Side-chain edits in a minibinder against a Corynebacterium effector-binding domain protein

Our target was a Corynebacterium protein containing a bacterial transcription activator effector-binding domain, and the sequence we used may cover just one domain. Its site combined a helical stretch rich in acidic and aromatic residues with neighbouring strands and loops.

The target sequence: MNQITLPAHSTLVAHDTVGPDALREFFDHYYPLLHEFTESVGVLPQAARAYYFSPPGEAFDIAAGFVIADEDLDLIAPLIDDIGDGHVSLKRFEEIEAVVKRVTCAYSDLGAQWDEFAAATEADGHAVDRLLIEEYVTMGDDQDAPVTNLFIPLTRPQ

The starting minibinder, 66 residues long: QSRFSEEKSEEYKRRFVESFKRLLKKVAEKDPEAAEFYARKLEENKGDPGRELYVAYFNLYKKYVQ

Predicted starting complex, target first:
Amino acid sequence: MNQITLPAHSTLVAHDTVGPDALREFFDHYYPLLHEFTESVGVLPQAARAYYFSPPGEAFDIAAGFVIADEDLDLIAPLIDDIGDGHVSLKRFEEIEAVVKRVTCAYSDLGAQWDEFAAATEADGHAVDRLLIEEYVTMGDDQDAPVTNLFIPLTRPQ
Amino acid sequence: QSRFSEEKSEEYKRRFVESFKRLLKKVAEKDPEAAEFYARKLEENKGDPGRELYVAYFNLYKKYVQ
Repeated sequence: MNQITLPAHSTLVAHDTVGPDALREFFDHYYPLLHEFTESVGVLPQAARAYYFSPPGEAFDIAAGFVIADEDLDLIAPLIDDIGDGHVSLKRFEEIEAVVKRVTCAYSDLGAQWDEFAAATEADGHAVDRLLIEEYVTMGDDQDAPVTNLFIPLTRPQ
Repeated sequence: QSRFSEEKSEEYKRRFVESFKRLLKKVAEKDPEAAEFYARKLEENKGDPGRELYVAYFNLYKKYVQ
């Protein structure tokens, strides 16, 4: 189990509750929208992430988007309302301690990776509660699948 | 039932593809093999870029533009 400190950070996100069958469509709609916005204001995101807040169930309470450097927040914050989408916001995440698992797999296999990682974390005596974090690191190449970091908080984030 | 406008989504995807092509011209000046690989990936995924192409965009921009 690799433990890290995930620093406090801000993420420009779309946040909604979506069913499993709508998750791909949610990313397909909002990642292009958020990219267009960040490009138009001259900001290069630091990372692409998804934050899952819901307890286990039929739907995902998800915030997905792009981590914004603290020095760029003043460029982003005043213009968010111009997007005209009430699901979009700039969300602050406080520093947490987390365990991290770096996986190389197709995104369709992330569910199985989460099941294994959550089970191992519980076996180590840690609650796997409502916040789960995916960070998309590389797309892969002809011979490798995408690389994704999975984070399970060890401190309750809220 | 989709709650998202397909017209808006397709417009944003098209703008992303255009932006990525501009980035790949800059990448090709320094690493033509990488530019060819990602141009092929962009063409394969142009109707549905997925998360992986946005990640690739940010990584290429950091590596070759900054």

In the starting model, the binder's first helix lay along the target from Asp28 to Glu39. Its second helix met the target loop around Met139, and its third reached from the target's Tyr107 and Tyr136 to Leu44. All structures and outcomes here came from computation, and none was measured in an experiment. Each design was made from the best one so far, which I'll call the incumbent, and compared with it.

1. Predicted affinity for the target was reduced after Tyr12Met. In the binder's first helix, tyrosine had rested against the target's Pro32, Leu33 and Glu36. Methionine let go of Leu33, suggesting that a slender chain covered this patch less well than a ring. Salt bridges to the target's Asp142 also disappeared, and the starting design remained the incumbent.

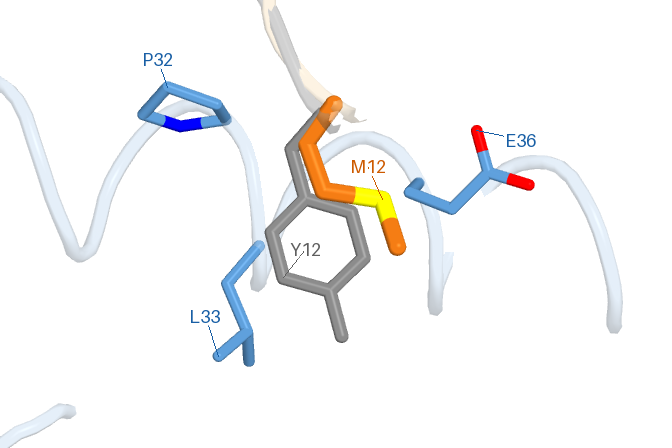
Tyr12Met is shown with the old side chain in gray, the new one in orange, and target residues Pro32, Leu33 and Glu36 in blue. Only one of the repeated predictions is pictured each time, with dashes for its possible hydrogen bonds; the text goes by what most predictions agree on, which may be fewer bonds.

2. Predicted affinity for the Phe58Tyr variant went up. This third-helix ring stayed against the target's Pro45 but exchanged Phe66 for Leu44. A better fit along that nonpolar stretch of loop may have been the reason. The edit was carried forward.

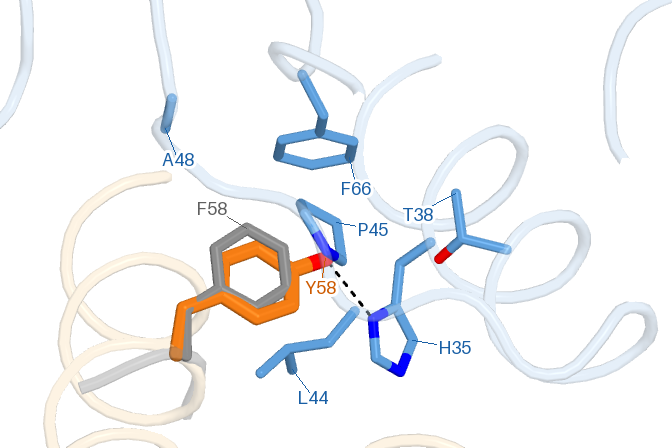
Phe58Tyr is shown among target residues including Leu44, Pro45 and Phe66.

3. Our calculations indicated that Asp48His strongly favored complex formation. The aspartate, in the loop before the binder's third helix, had formed a salt bridge with the target's Arg24 but also sat near the negative charge of its Asp28. Histidine lay against both and hydrogen-bonded to Asp28. Replacing repulsion with a hydrogen bond probably outweighed the lost bridge, and this design became the incumbent.

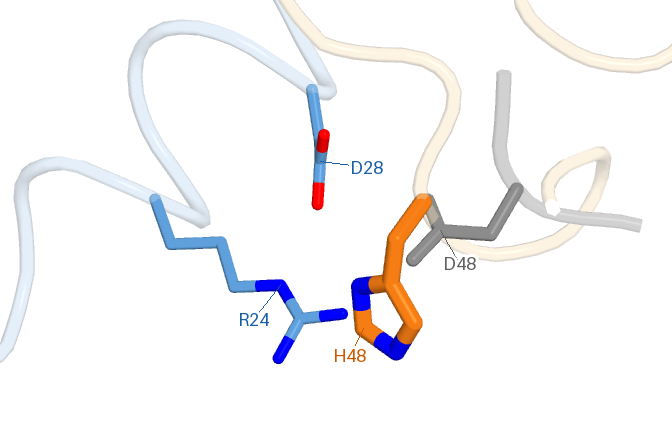
Asp48His is shown beside the target's Arg24 and Asp28.

4. Applied together to the incumbent, Phe4Tyr, Ser9Thr and Glu52Leu were predicted to favor binding. In the binder's opening loop, Tyr4 kept the ring's contacts with the target's Glu25, Phe26, His29 and Tyr30, and added hydrogen bonds to Asp16 and, through its own backbone, Glu25. In the first helix, Thr9 bonded to the target's His29 as serine had. In the third, Leu52 put a nonpolar chain against the target's Tyr107 and Met139 and newly reached Pro146. No single edit could be given the credit, and all three were kept.

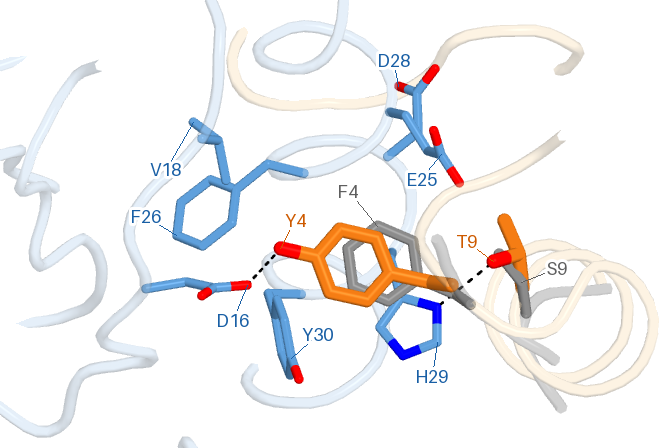
Phe4Tyr and Ser9Thr are shown with target residues including Asp16, Glu25, Phe26 and His29.

5. Modelled affinity was reduced after Gly50Met. This binder loop position kept its backbone hydrogen bond to the target's Asp28, and the new side chain touched Asp28 and Pro32. However, the binder's His48 lost its hold on that aspartate, so the added bulk may have displaced a more useful interaction. Glycine stayed.

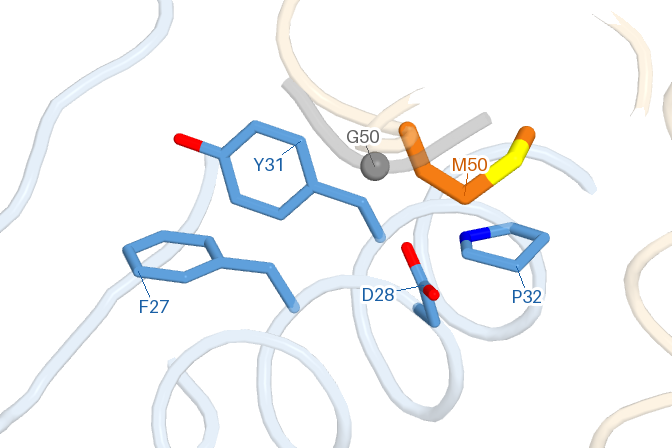
Gly50Met is shown near the target's Phe27, Asp28, Tyr31 and Pro32.

6. For the variant combining Ser2Tyr, Arg51Val and Asn59Gln, predicted affinity went down sharply. In the binder's third helix, Arg51 had lain among the target's aromatic rings, forming a salt bridge with Glu134 and a hydrogen bond with Tyr136. Short, uncharged valine lost both, along with contact to the target's Phe27. That was the likeliest cause, though it was not isolated: Gln59 still bonded to the target's Val137 backbone, and Tyr2 settled against its Glu25. None was kept.

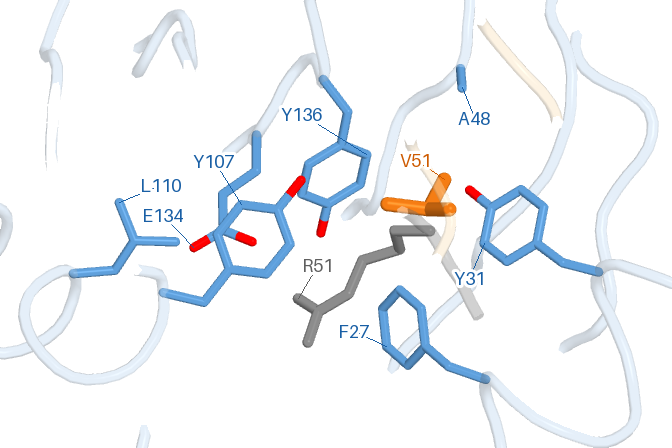
Arg51Val is shown among target residues including Phe27, Tyr31, Tyr107, Glu134 and Tyr136.

7. Our calculations indicated that Tyr12Leu was roughly neutral toward complex formation. By now the binder's Tyr12 lay against the target's His29, Pro32 and Leu33. Leucine retained His29 and Leu33, so a branched nonpolar chain could apparently stand in for the ring. The incumbent was unchanged.

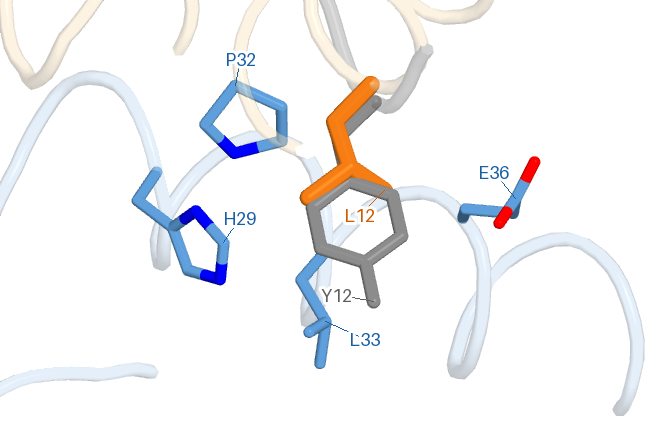
Tyr12Leu is shown against the target's His29, Pro32, Leu33 and Glu36.

8. Applied to the incumbent, Tyr12Gln was predicted to disfavor binding. Of the tyrosine's partners on the target, glutamine kept only Leu33. Taken with methionine and leucine, this suggested that coverage of the patch mattered more than nonpolar character alone. Tyrosine stayed.

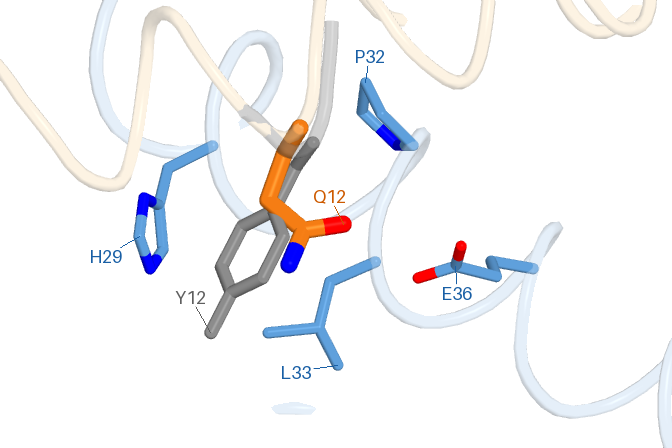
Tyr12Gln is shown with the target's His29, Pro32, Leu33 and Glu36.

9. Computed affinity was greatly reduced after Asn59His. From the binder's third helix, asparagine had hydrogen-bonded to the backbone of the target's Val137. Histidine found no stable partner, and the binder's Tyr58 lost its bonds to the target backbone as well. The larger, rigid ring probably could not reproduce the amide's geometry, and the edit was dropped.

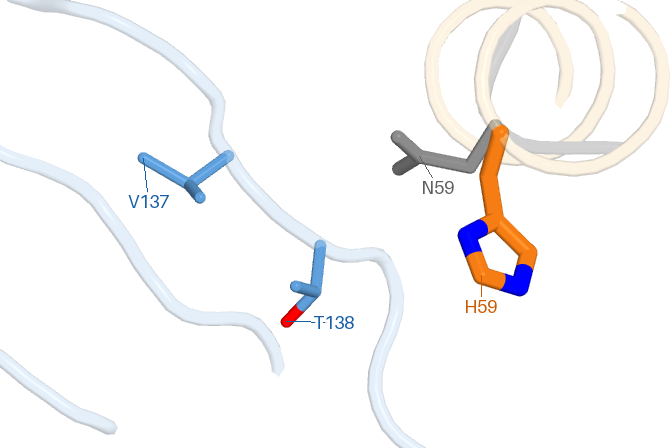
Asn59His is shown beside the target's Val137 and Thr138.

10. Predicted affinity for the Phe16Ser variant went down steeply. The first-helix phenylalanine had covered the target's Pro32 and His35, which little serine could hardly reach. The binder's His48 also came away from the target's Arg24 and Asp28. The ring seemed to supply both local packing and support for the wider interface, and it was retained.

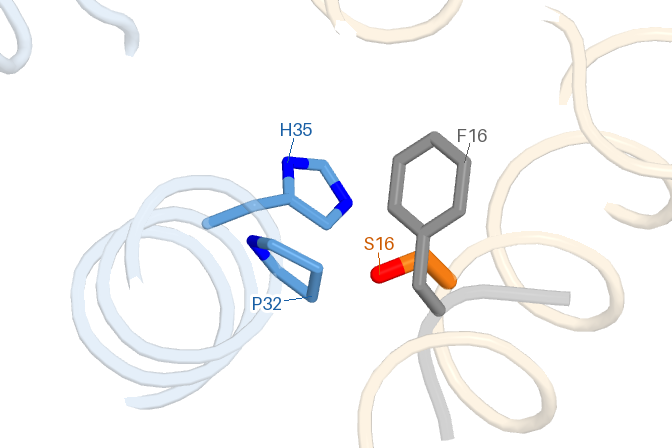
Phe16Ser is shown facing the target's Pro32 and His35.

11. In our calculations, Lys41Ala was about neutral toward complex formation. Alanine, in the binder's second helix, still touched the target's Met139 but gave up the salt bridge to Asp142. That bridge apparently contributed little, as often happens when water competes for the charges. The incumbent stood.

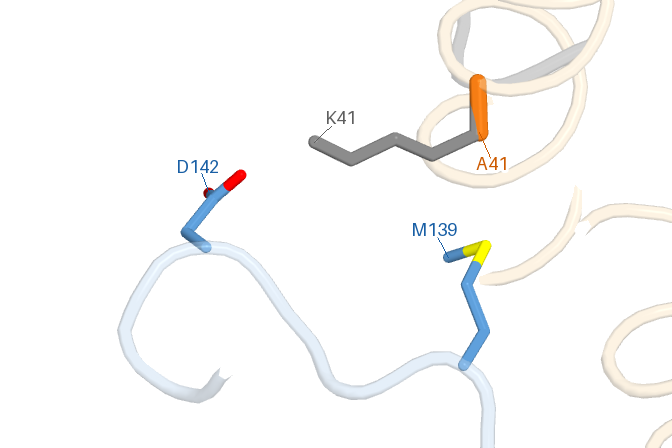
Lys41Ala is shown near the target's Met139 and Asp142.

12. Applied to the incumbent, Arg15Val left predicted binding about the same. The first-helix arginine had only grazed the target's Glu36, whereas valine rested against it. A small nonpolar group presumably gained little from an acidic neighbour, and the edit was not adopted.

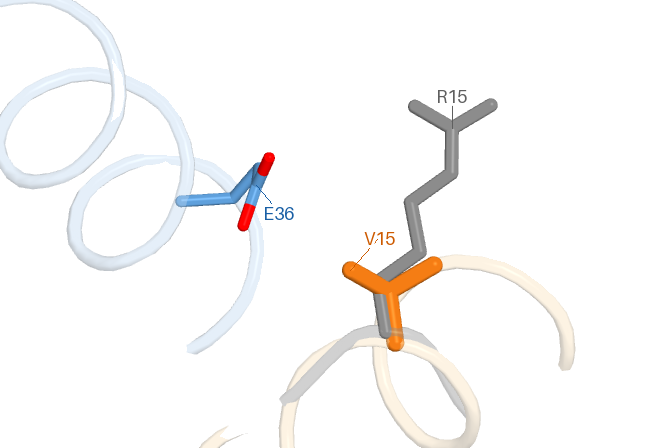
Arg15Val is shown next to the target's Glu36.

13. Expected affinity was essentially unchanged after Gln66Met. At the binder's last position, methionine made contact with the target's Leu44, which glutamine had only brushed. The pairing was chemically reasonable, but a chain end may have been too mobile to profit from it. Glutamine stayed.

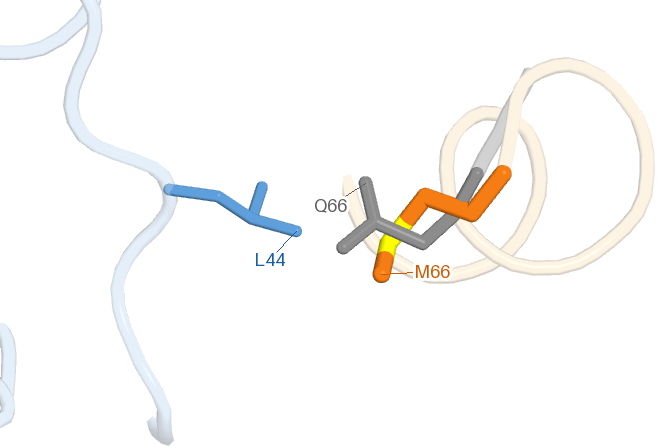
Gln66Met is shown beside the target's Leu44.

14. Predicted affinity for the Tyr58Leu variant stayed about the same. The incumbent's tyrosine had hydrogen-bonded to the backbone of the target's Pro45 and Gln46. Leucine lost those bonds but lay against Leu44, Pro45 and Ala47, while the binder's Lys62 picked up a bond to the target's Gln46. Tyrosine and leucine both reached Leu44, as the original phenylalanine had not, so that packing may have mattered more than the hydroxyl. The incumbent kept tyrosine.

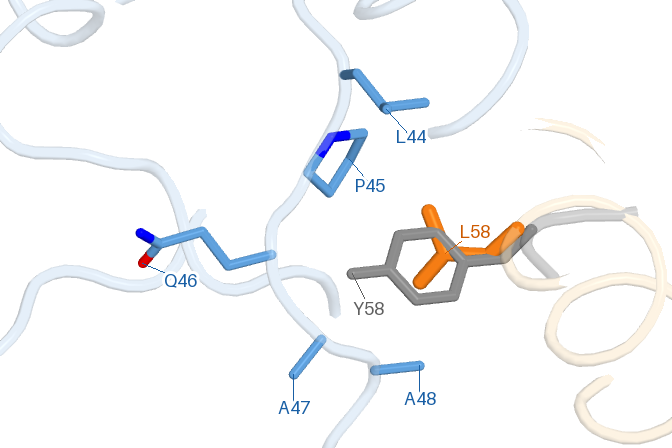
Tyr58Leu is shown along the target's Leu44, Pro45, Gln46, Ala47 and Ala48.

15. Our calculations indicated that Phe16Arg disfavored complex formation. Arginine still touched the target's Pro32 and His35 and added salt bridges to Glu36 and Glu39. Meanwhile, the binder's Arg22 lost its own bridge to that Glu39, and its Ser19 lost a hydrogen bond to the target's His35. A long chain apparently replaced the ring better than serine had, but its charge may have competed with existing partners. Phenylalanine stayed.

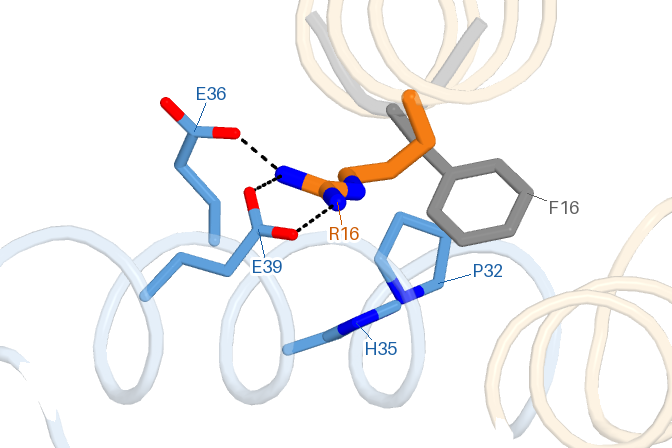
Phe16Arg is shown with the target's Pro32, His35, Glu36 and Glu39.

16. Applied together, His48Tyr, Leu52Trp and Ala56Leu were predicted to disfavor binding. The binder's Tyr48 kept contact with the target's Arg24 but lost Asp28. In the third helix, Trp52 added contact with the target's Thr138 and a backbone hydrogen bond to Tyr107, while Leu56 shifted from the target's Met139 to Thr138. Either the lost histidine bond or crowding by larger side chains could have been responsible. All three were set aside.

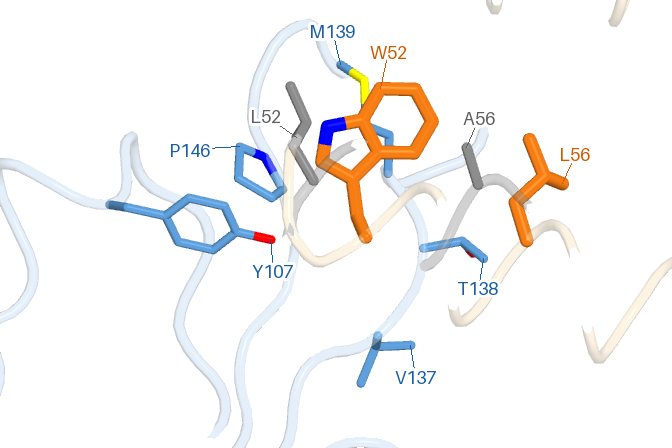
Leu52Trp and Ala56Leu are shown among target residues including Tyr107, Thr138, Met139 and Pro146.

17. After Ser19Pro, Lys41Met and Gly47Ser, modelled affinity was greatly reduced. The binder's Ser19 had hydrogen-bonded to the target's His35 and Glu39. Proline made no lasting contact and may also have distorted the first helix. Met41 stayed on the target's Met139 without the Asp142 bridge, and the binder's loop residue Ser47 had no consistent partner. Since alanine had shed that bridge harmlessly, proline was a stronger suspect, although losing a flexible glycine could also have hurt. The incumbent stood.

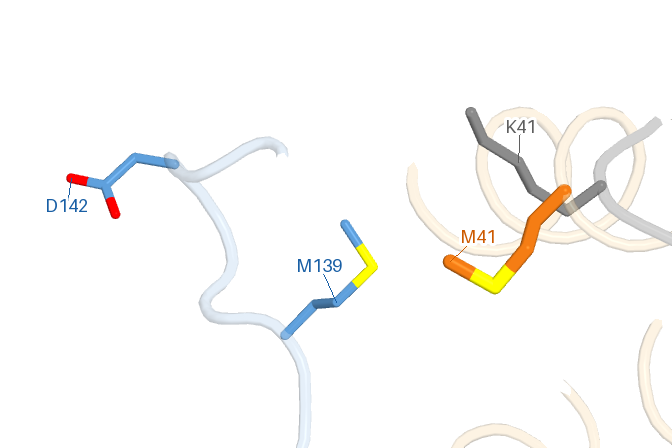
Lys41Met is shown near the target's Met139 and Asp142.

18. For the variant combining Ser2Arg, Tyr12Arg and Phe37Tyr, predicted affinity stayed about the same. The binder's Arg2, like serine, only skimmed the target's Glu25. Its Arg12 lay against the target's His29 and Leu33, hydrogen-bonded to His29 and formed a salt bridge with Asp85. In the second helix, Tyr37 hydrogen-bonded to the target's Asp142 but left Asp141. The contacts did not explain why these added bonds brought no net gain, and the edits were not carried forward.

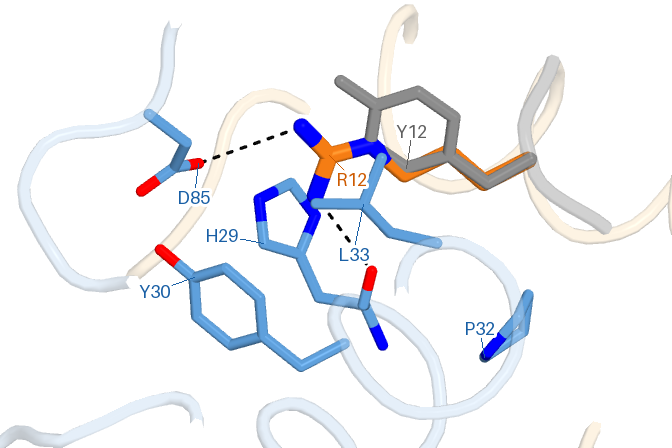
Tyr12Arg is shown with target residues including His29, Leu33 and Asp85.

The best design overall was therefore design 4, which carried Phe4Tyr, Ser9Thr, Asp48His, Glu52Leu and Phe58Tyr. Its predicted binding was far better than that of the start, and its interface was modelled with confidence.

Its sequence: QSRYSEEKTEEYKRRFVESFKRLLKKVAEKDPEAAEFYARKLEENKGHPGRLLYVAYYNLYKKYVQ

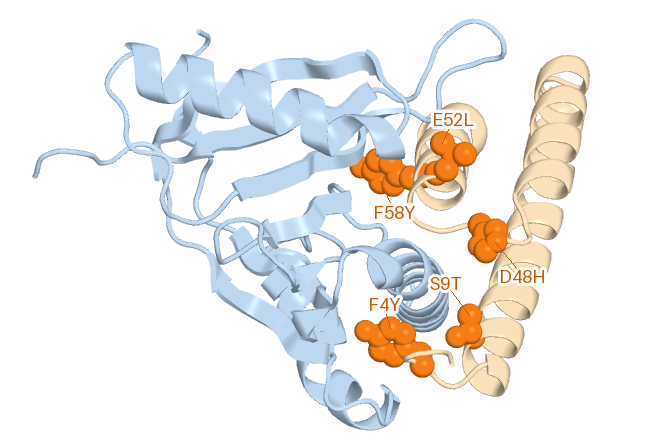
The whole final complex is shown with the target in pale blue, the binder in pale orange and the side chains that differ from the start as orange spheres.

So what did this target want from a binder? The predictions most clearly favored histidine at binder position 48, facing the target's Asp28, a phenylalanine ring at 16, over the target's Pro32 and His35, and a small amide at 59, bonded to the target's Val137 backbone. At binder position 58 they favored tyrosine or leucine reaching the target's Leu44, and at 12 a side chain spanning the target's His29 and Leu33. With less certainty, because the edits came in groups, they supported the binder's long, charged Arg51, its hydrogen-bonding Ser19, and the combination of Tyr4, Thr9 and nonpolar Leu52.

On the binder, the predictions argued against a negative charge at 48, methionine in place of Gly50, serine or arginine at 16, histidine at 59, methionine or glutamine at 12, and probably proline within the first helix. The single edits at 15, 41 and 66 made little difference. Overall, the predictions favored preserving the central packing and hydrogen bonds and relieving charge repulsion over simply adding contacts.